# Side-chain swaps in a nanobody against macrophage migration inhibitory factor

Target, macrophage migration inhibitory factor from Anura: MPIFTLYTNVCQSAVPPSLMSDLCLLLEKAMDVPAKHFVISIHTDQQMTFGNTSDPCAVCSLHSIGKLGDPHNENYSKLLCDILNKKLHIPPERIYINFVQVKSGNVGWNSITMAKVDL

Starting nanobody (VHH): EVQLVESGGGVVQPGGSLRLSCAASGFTISTALMYWYRQAAGIERELIAAIRSSGRTGYVDSVKGRFTISRDNSENTMYLQMNSLRAEDTGLYYCARGPSEDTPYYYRELDIWGQGTLVTVSS

Predicted complex (target, then binder):
Amino acid sequence: MPIFTLYTNVCQSAVPPSLMSDLCLLLEKAMDVPAKHFVISIHTDQQMTFGNTSDPCAVCSLHSIGKLGDPHNENYSKLLCDILNKKLHIPPERIYINFVQVKSGNVGWNSITMAKVDL
Amino acid sequence: EVQLVESGGGVVQPGGSLRLSCAASGFTISTALMYWYRQAAGIERELIAAIRSSGRTGYVDSVKGRFTISRDNSENTMYLQMNSLRAEDTGLYYCARGPSEDTPYYYRELDIWGQGTLVTVSS
Repeated sequence: MPIFTLYTNVCQSAVPPSLMSDLCLLLEKAMDVPAKHFVISIHTDQQMTFGNTSDPCAVCSLHSIGKLGDPHNENYSKLLCDILNKKLHIPPERIYINFVQVKSGNVGWNSITMAKVDL
Repeated sequence: EVQLVESGGGVVQPGGSLRLSCAASGFTISTALMYWYRQAAGIERELIAAIRSSGRTGYVDSVKGRFTISRDNSENTMYLQMNSLRAEDTGLYYCARGPSEDTPYYYRELDIWGQGTLVTVSS
């Protein structure tokens, strides 16, 4: 954990092959969390509308047990919108990002919860 | 103002014991995720023990079974009981607070540090 999910109506063929690794490196640096703890998922070719149009858009979520809130979320929003605009040509005004703070007891991993992870 | 002040460091022979204290002011220690770190000369700070607001504790393998983290909420103080000390335990010991009591240890997020107390284990 953290977990980043991207849903977009952009076609898979228009997604740079490096986007997954670019997002991972961007978030590792921005959150100061080692890359090995991240899950990144990208879902293309989605049936979506934003403001009653099917122009390029995205809905994202970033789930984390910490490192969310003021002032972090505005910085994440800028960085994520910039890379999605540059790499997928999605206007920032057609991107929503849900920042979802979760408790460690509500995250399962390795047949336990994150609340029971030792040092 | 928020402060952490370590004390109890000193010189001890191998196999000896020390008890370190971390006095907190400006916040309630029982509501926070608290850490002990140590730093040997020329090495990065190493996380060694943690205690959560629930009282759940965690230790790195190198100190497990020898060190015990605890707190006294009435004194707003955290402790590190160090037993069976070894030469490799020599270093500057810091207490620290995490910004969220629930944060995973590998998030490396700490908002307050103490000044440290020196522990020297020498024969």

The site consists mostly of target loops, including M1–P2, D32–P34, I65–K67, V102–S104 and V117–L119, together with strand residue S64 and helical H37 and M114–K116. The nanobody meets it mainly through CDR3, helped by CDR2 and the framework. Numbering is sequential along each chain.

All structures here, and all verdicts on whether binding rises, falls or holds, are computed rather than measured. Each candidate makes swaps in the working design, the best nanobody so far, and is compared with it.

## 1. P104A and R108S

Are P104A and R108S predicted to be favourable or unfavourable for binding?

Prediction: Strongly unfavourable. In the working design's CDR3, P104 rests against target I65, while R108 forms a salt bridge with target D32 and touches P34. The candidate has no reliable pose. Serine cannot supply arginine's charge, which may contribute to the loss.

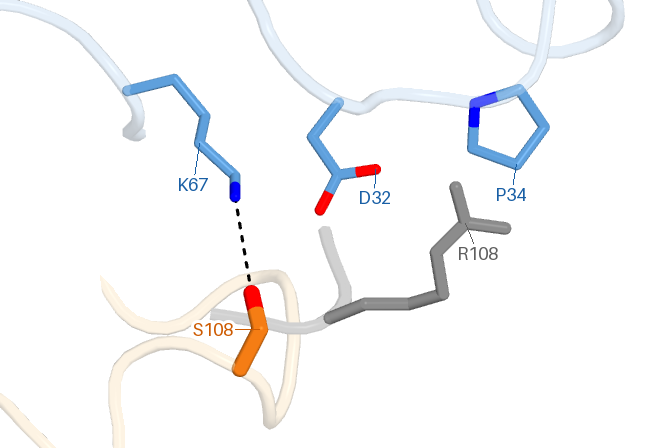
R108S beside target D32, P34 and K67, with the old side chain gray, the new one orange and target residues blue. The close-ups each come from a single predicted structure, whose polar contacts are dashed; the text follows the consensus of the predictions, so the two can differ.

## 2. Y105L and Y106W

What is the expected net effect of Y105L with Y106W on binding?

Prediction: A large loss. In CDR3, Y105 lies against target D118 and L119. Binder Y106 hydrogen-bonds to the target's M1 backbone amid V33, H37 and M114. The new contacts are uncertain, but tryptophan may fit poorly there, and leucine offers less surface than tyrosine.

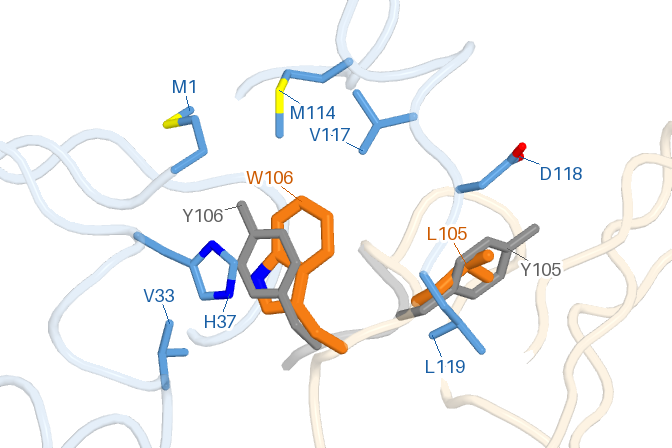
Y105L and Y106W with target M1, V33, H37, M114, D118 and L119.

## 3. P104M and Y106L

In what direction, if any, would P104M and Y106L move modelled binding?

Prediction: Sharply downward. No dependable complex emerges. Leucine lacks both the ring that meets target H37 and the hydroxyl that reaches target M1. Replacing the proline beside target I65 could also loosen CDR3.

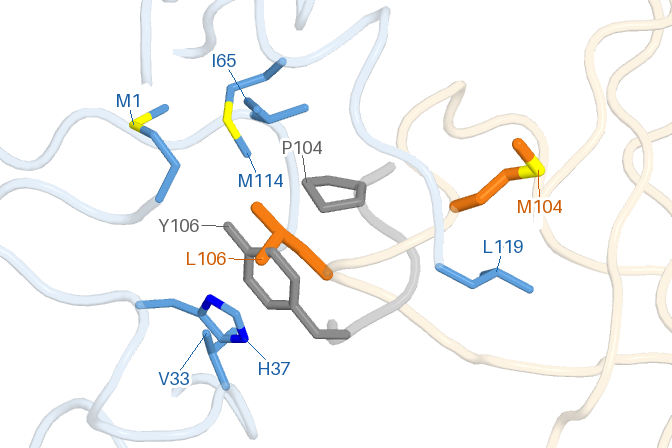
P104M and Y106L with target M1, V33, H37, I65 and M114.

## 4. Y105M and R108Y

What is the computed binding outcome of Y105M with R108Y?

Prediction: A steep reduction. Methionine removes the ring beside target D118 and L119, and neutral tyrosine cannot reproduce the salt bridge to target D32. Either could matter, and the candidate's placement is too uncertain to show what replaces them.

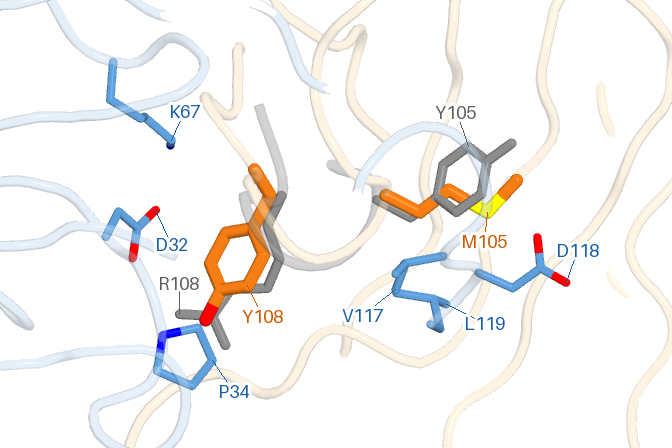
Y105M and R108Y with target D32, P34, D118 and L119.

## 5. R56L and Y107F

Should the R56L, Y107F candidate be expected to bind better, similarly or more poorly?

Prediction: Far more poorly. In CDR2, R56 pairs with target D118 and hydrogen-bonds to the A115 and K116 backbone. In CDR3, Y107 sits among target P2, V33, G66 and K67 and hydrogen-bonds to S64. The new pose is unresolved, but both replacements lack the polar groups behind these bonds.

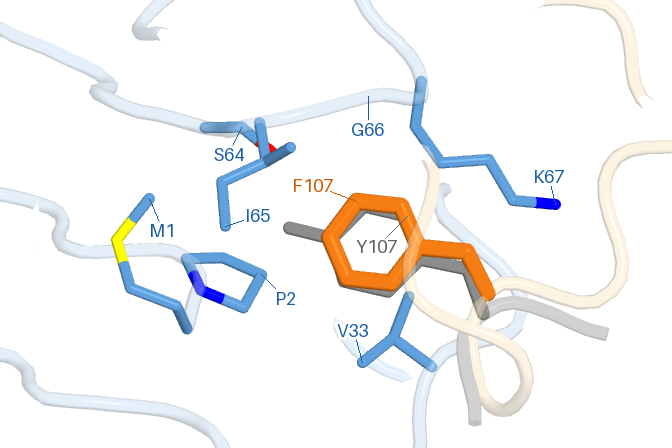
Y107F with target P2, V33, S64, G66 and K67.

## 6. T57A and Y106M

Is T57A with Y106M a predicted upgrade, downgrade or sideways move?

Prediction: A major downgrade. The candidate cannot be placed with confidence. Binder T57, in CDR2, has no steady contact to lose, so suspicion falls on methionine, which cannot keep tyrosine's bond to target M1. The pair does not isolate it, however.

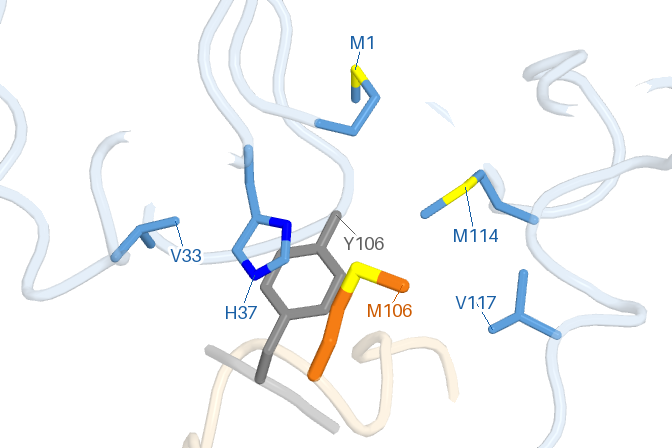
Y106M with target M1, V33, H37 and M114.

## 7. R56Y and P104L

Do R56Y and P104L look favourable or unfavourable for modelled binding?

Prediction: Unfavourable. Tyrosine can still donate a hydrogen bond, but brings no positive charge to target D118. Leucine could in principle replace proline against target I65, though there is no trustworthy pose to confirm it.

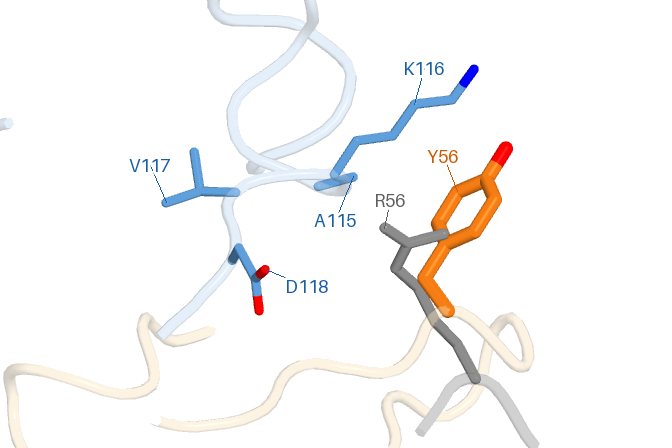
R56Y with target A115, K116, V117 and D118.

## 8. A50Y and E109W

What net effect on binding is expected from A50Y with E109W?

Prediction: A heavy loss. A50, in CDR2, only grazes target L119, and E109, in CDR3, lies against target K67. The new arrangement is unclear. Two bulky rings may crowd the interface, and tryptophan removes a negative charge beside that lysine.

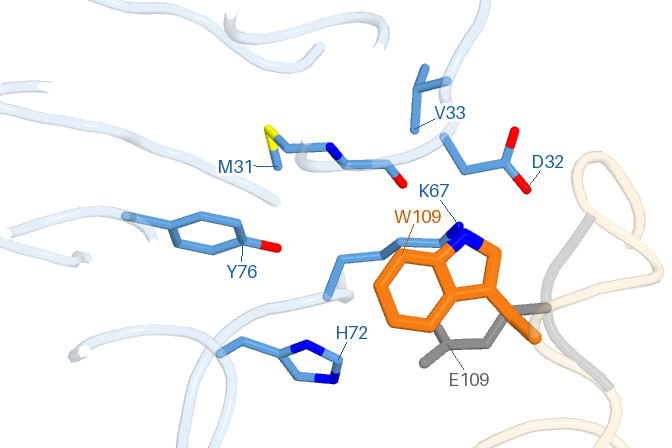
E109W laid onto the working design's pose, with target D32, K67, H72 and Y76.

## 9. E109D and D111L

Which way, if any, would E109D and D111L shift predicted binding?

Prediction: Far downward. Aspartate keeps the charge near target K67 but has less reach, while binder D111, also in CDR3, has no lasting target contact. With no settled pose, the contacts do not explain so large a drop.

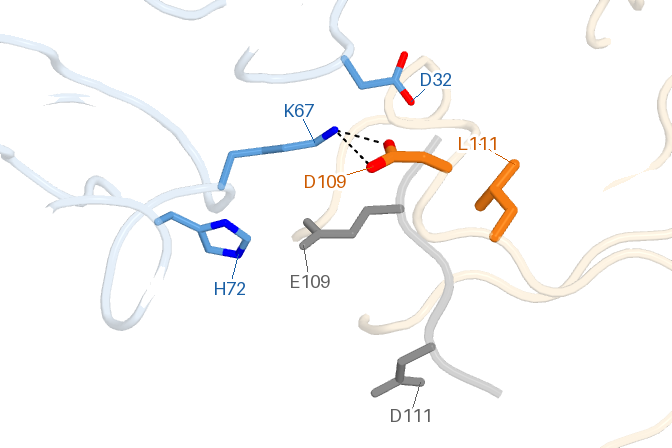
E109D and D111L with target D32, K67 and H72.

## 10. R56S and Y106F

What binding outcome is modelled for R56S with Y106F?

Prediction: A large reduction. Serine is short and uncharged, so it cannot bridge to target D118. Phenylalanine keeps the ring but drops the hydroxyl that bonds to target M1. The geometry is uncertain, but losing polar links in both loops is a plausible cause.

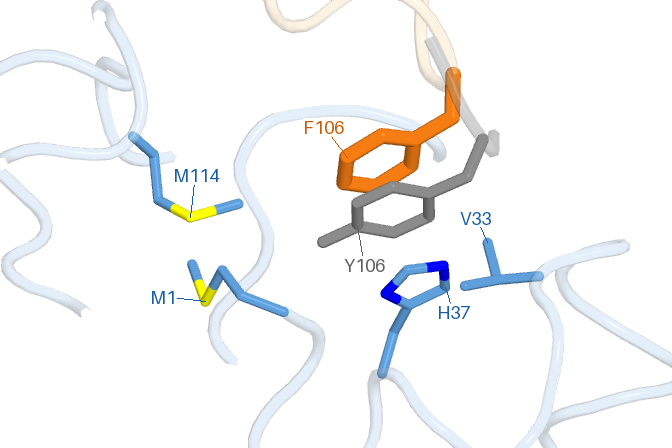
Y106F with target M1, V33, H37 and M114.

## 11. Y59L and Y107H

Would you expect Y59L with Y107H to give stronger, similar or poorer binding?

Prediction: Much poorer. Y59, in CDR2, merely brushes target L119, whereas binder Y107 is closely surrounded. No convincing pose results. Histidine, smaller and more polar, may cover target P2 and V33 less well and fall short of S64.

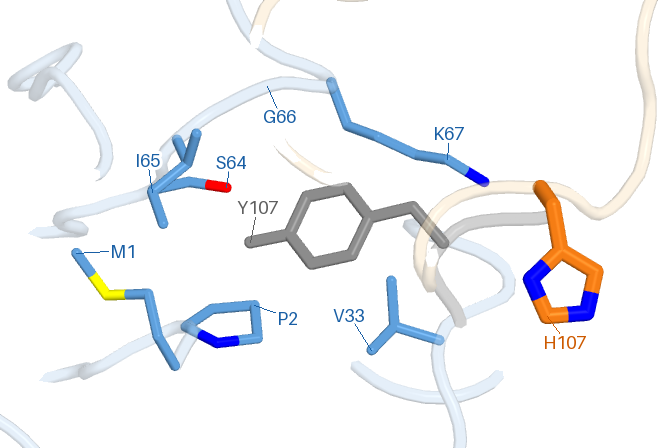
Y107H laid onto the working design's pose, with target P2, V33, S64 and K67.

## 12. Y106F and E109D

For predicted binding, is Y106F with E109D a step up, down or sideways?

Prediction: A step down. The swaps remove the hydroxyl facing target M1 and shorten the acid beside target K67. The loss is milder than in candidates 9 and 10, which each share one swap, but the unreliable pose cannot show why.

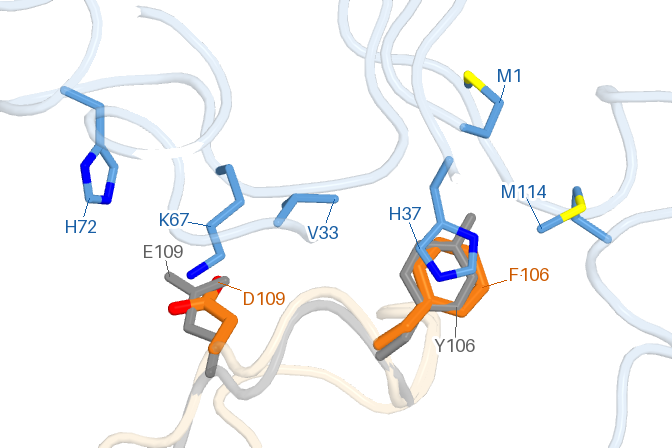
Y106F and E109D with target M1, H37, K67 and M114.

## 13. Y106M and Y107F

Are Y106M and Y107F computed to favour or disfavour binding?

Prediction: They strongly disfavour it. Both CDR3 hydroxyls disappear, along with one ring, so these side chains cannot keep their bonds to target M1 and S64. The complex is poorly defined, and the result suggests that hydrophobic bulk alone is insufficient here.

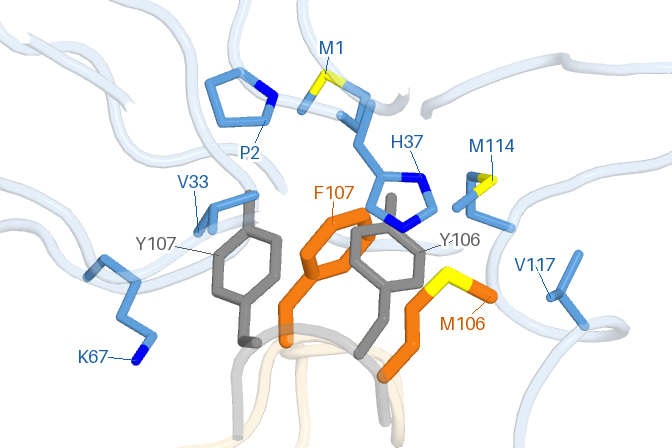
Y106M and Y107F with target M1, P2, V33, H37 and M114.

## 14. T57I and G98A

What is the expected net effect of T57I with G98A on binding?

Prediction: A gain. Neither original residue steadily touches the target. Afterwards, binder I57 just brushes target D118, and A98, in CDR3, still has no stable contact. The contacts do not explain the gain, although alanine may stiffen the base of the loop. Both swaps enter the working design.

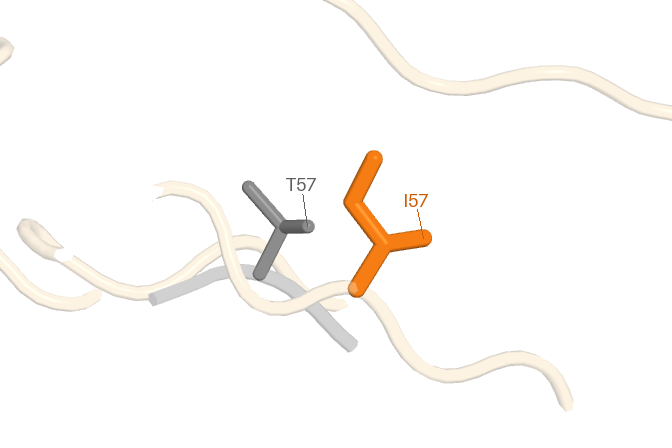
T57I, with no target residue near enough to be drawn.

## 15. P99K and P104E

In what direction, if any, would P99K and P104E move modelled binding?

Prediction: Upward. CDR3 position 99 has no steady contact before or after, while binder E104 rests against target M114 instead of proline's partner, I65. Binder Y107 now meets target I65 and hydrogen-bonds to its backbone, and binder E109 gains a bond to the target's K67 backbone. Packing is lost between binder D102 and target S104, and between binder Y105 and target D118.

Removing the prolines may let CDR3 settle more closely, but neither swap can be credited alone. Both are kept.

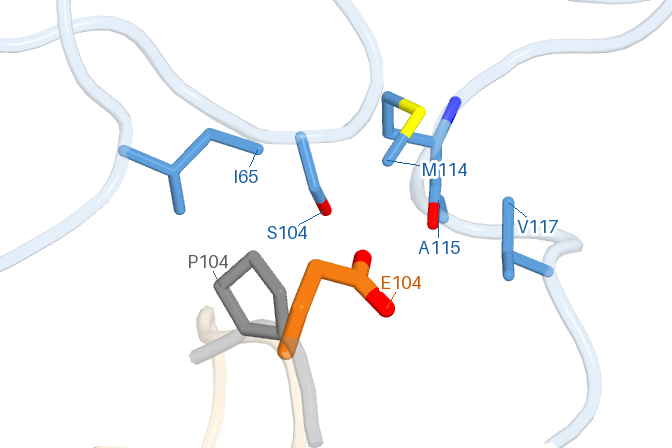
P104E with target I65, S104, M114, A115 and V117.

## What the target wants

The best design carries T57I, G98A, P99K and P104E. It ranks far above the start, and its interface is predicted with confidence.

Final nanobody: EVQLVESGGGVVQPGGSLRLSCAASGFTISTALMYWYRQAAGIERELIAAIRSSGRIGYVDSVKGRFTISRDNSENTMYLQMNSLRAEDTGLYYCARAKSEDTEYYYRELDIWGQGTLVTVSS

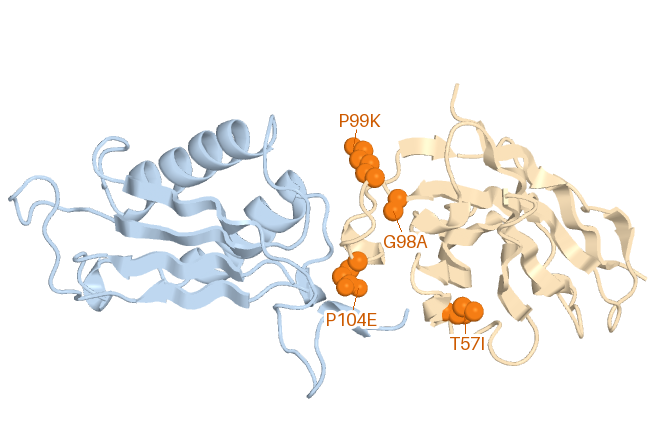
The final complex, with the target pale blue, the binder pale orange and side chains that differ from the start as orange spheres.

The predictions favour tyrosines at binder positions 106 and 107, combining rings against target V33 and its neighbours with hydrogen bonds to target M1 and S64. They also favour arginines at binder 56 and 108, opposite target D118 and D32, and glutamate at binder 109, beside target K67. Binder D102 adds hydrogen bonds to target S104, while binder L47, A50 and Y105 give target L119 a hydrophobic surface.

Predicted gains come from peripheral pairs in the binder: I57 with A98, and K99 with E104. The changes to avoid appear to be stripping the central hydroxyls, resizing those rings, neutralising either arginine and replacing E109. Because every candidate pairs two swaps, each single-position preference remains an inference.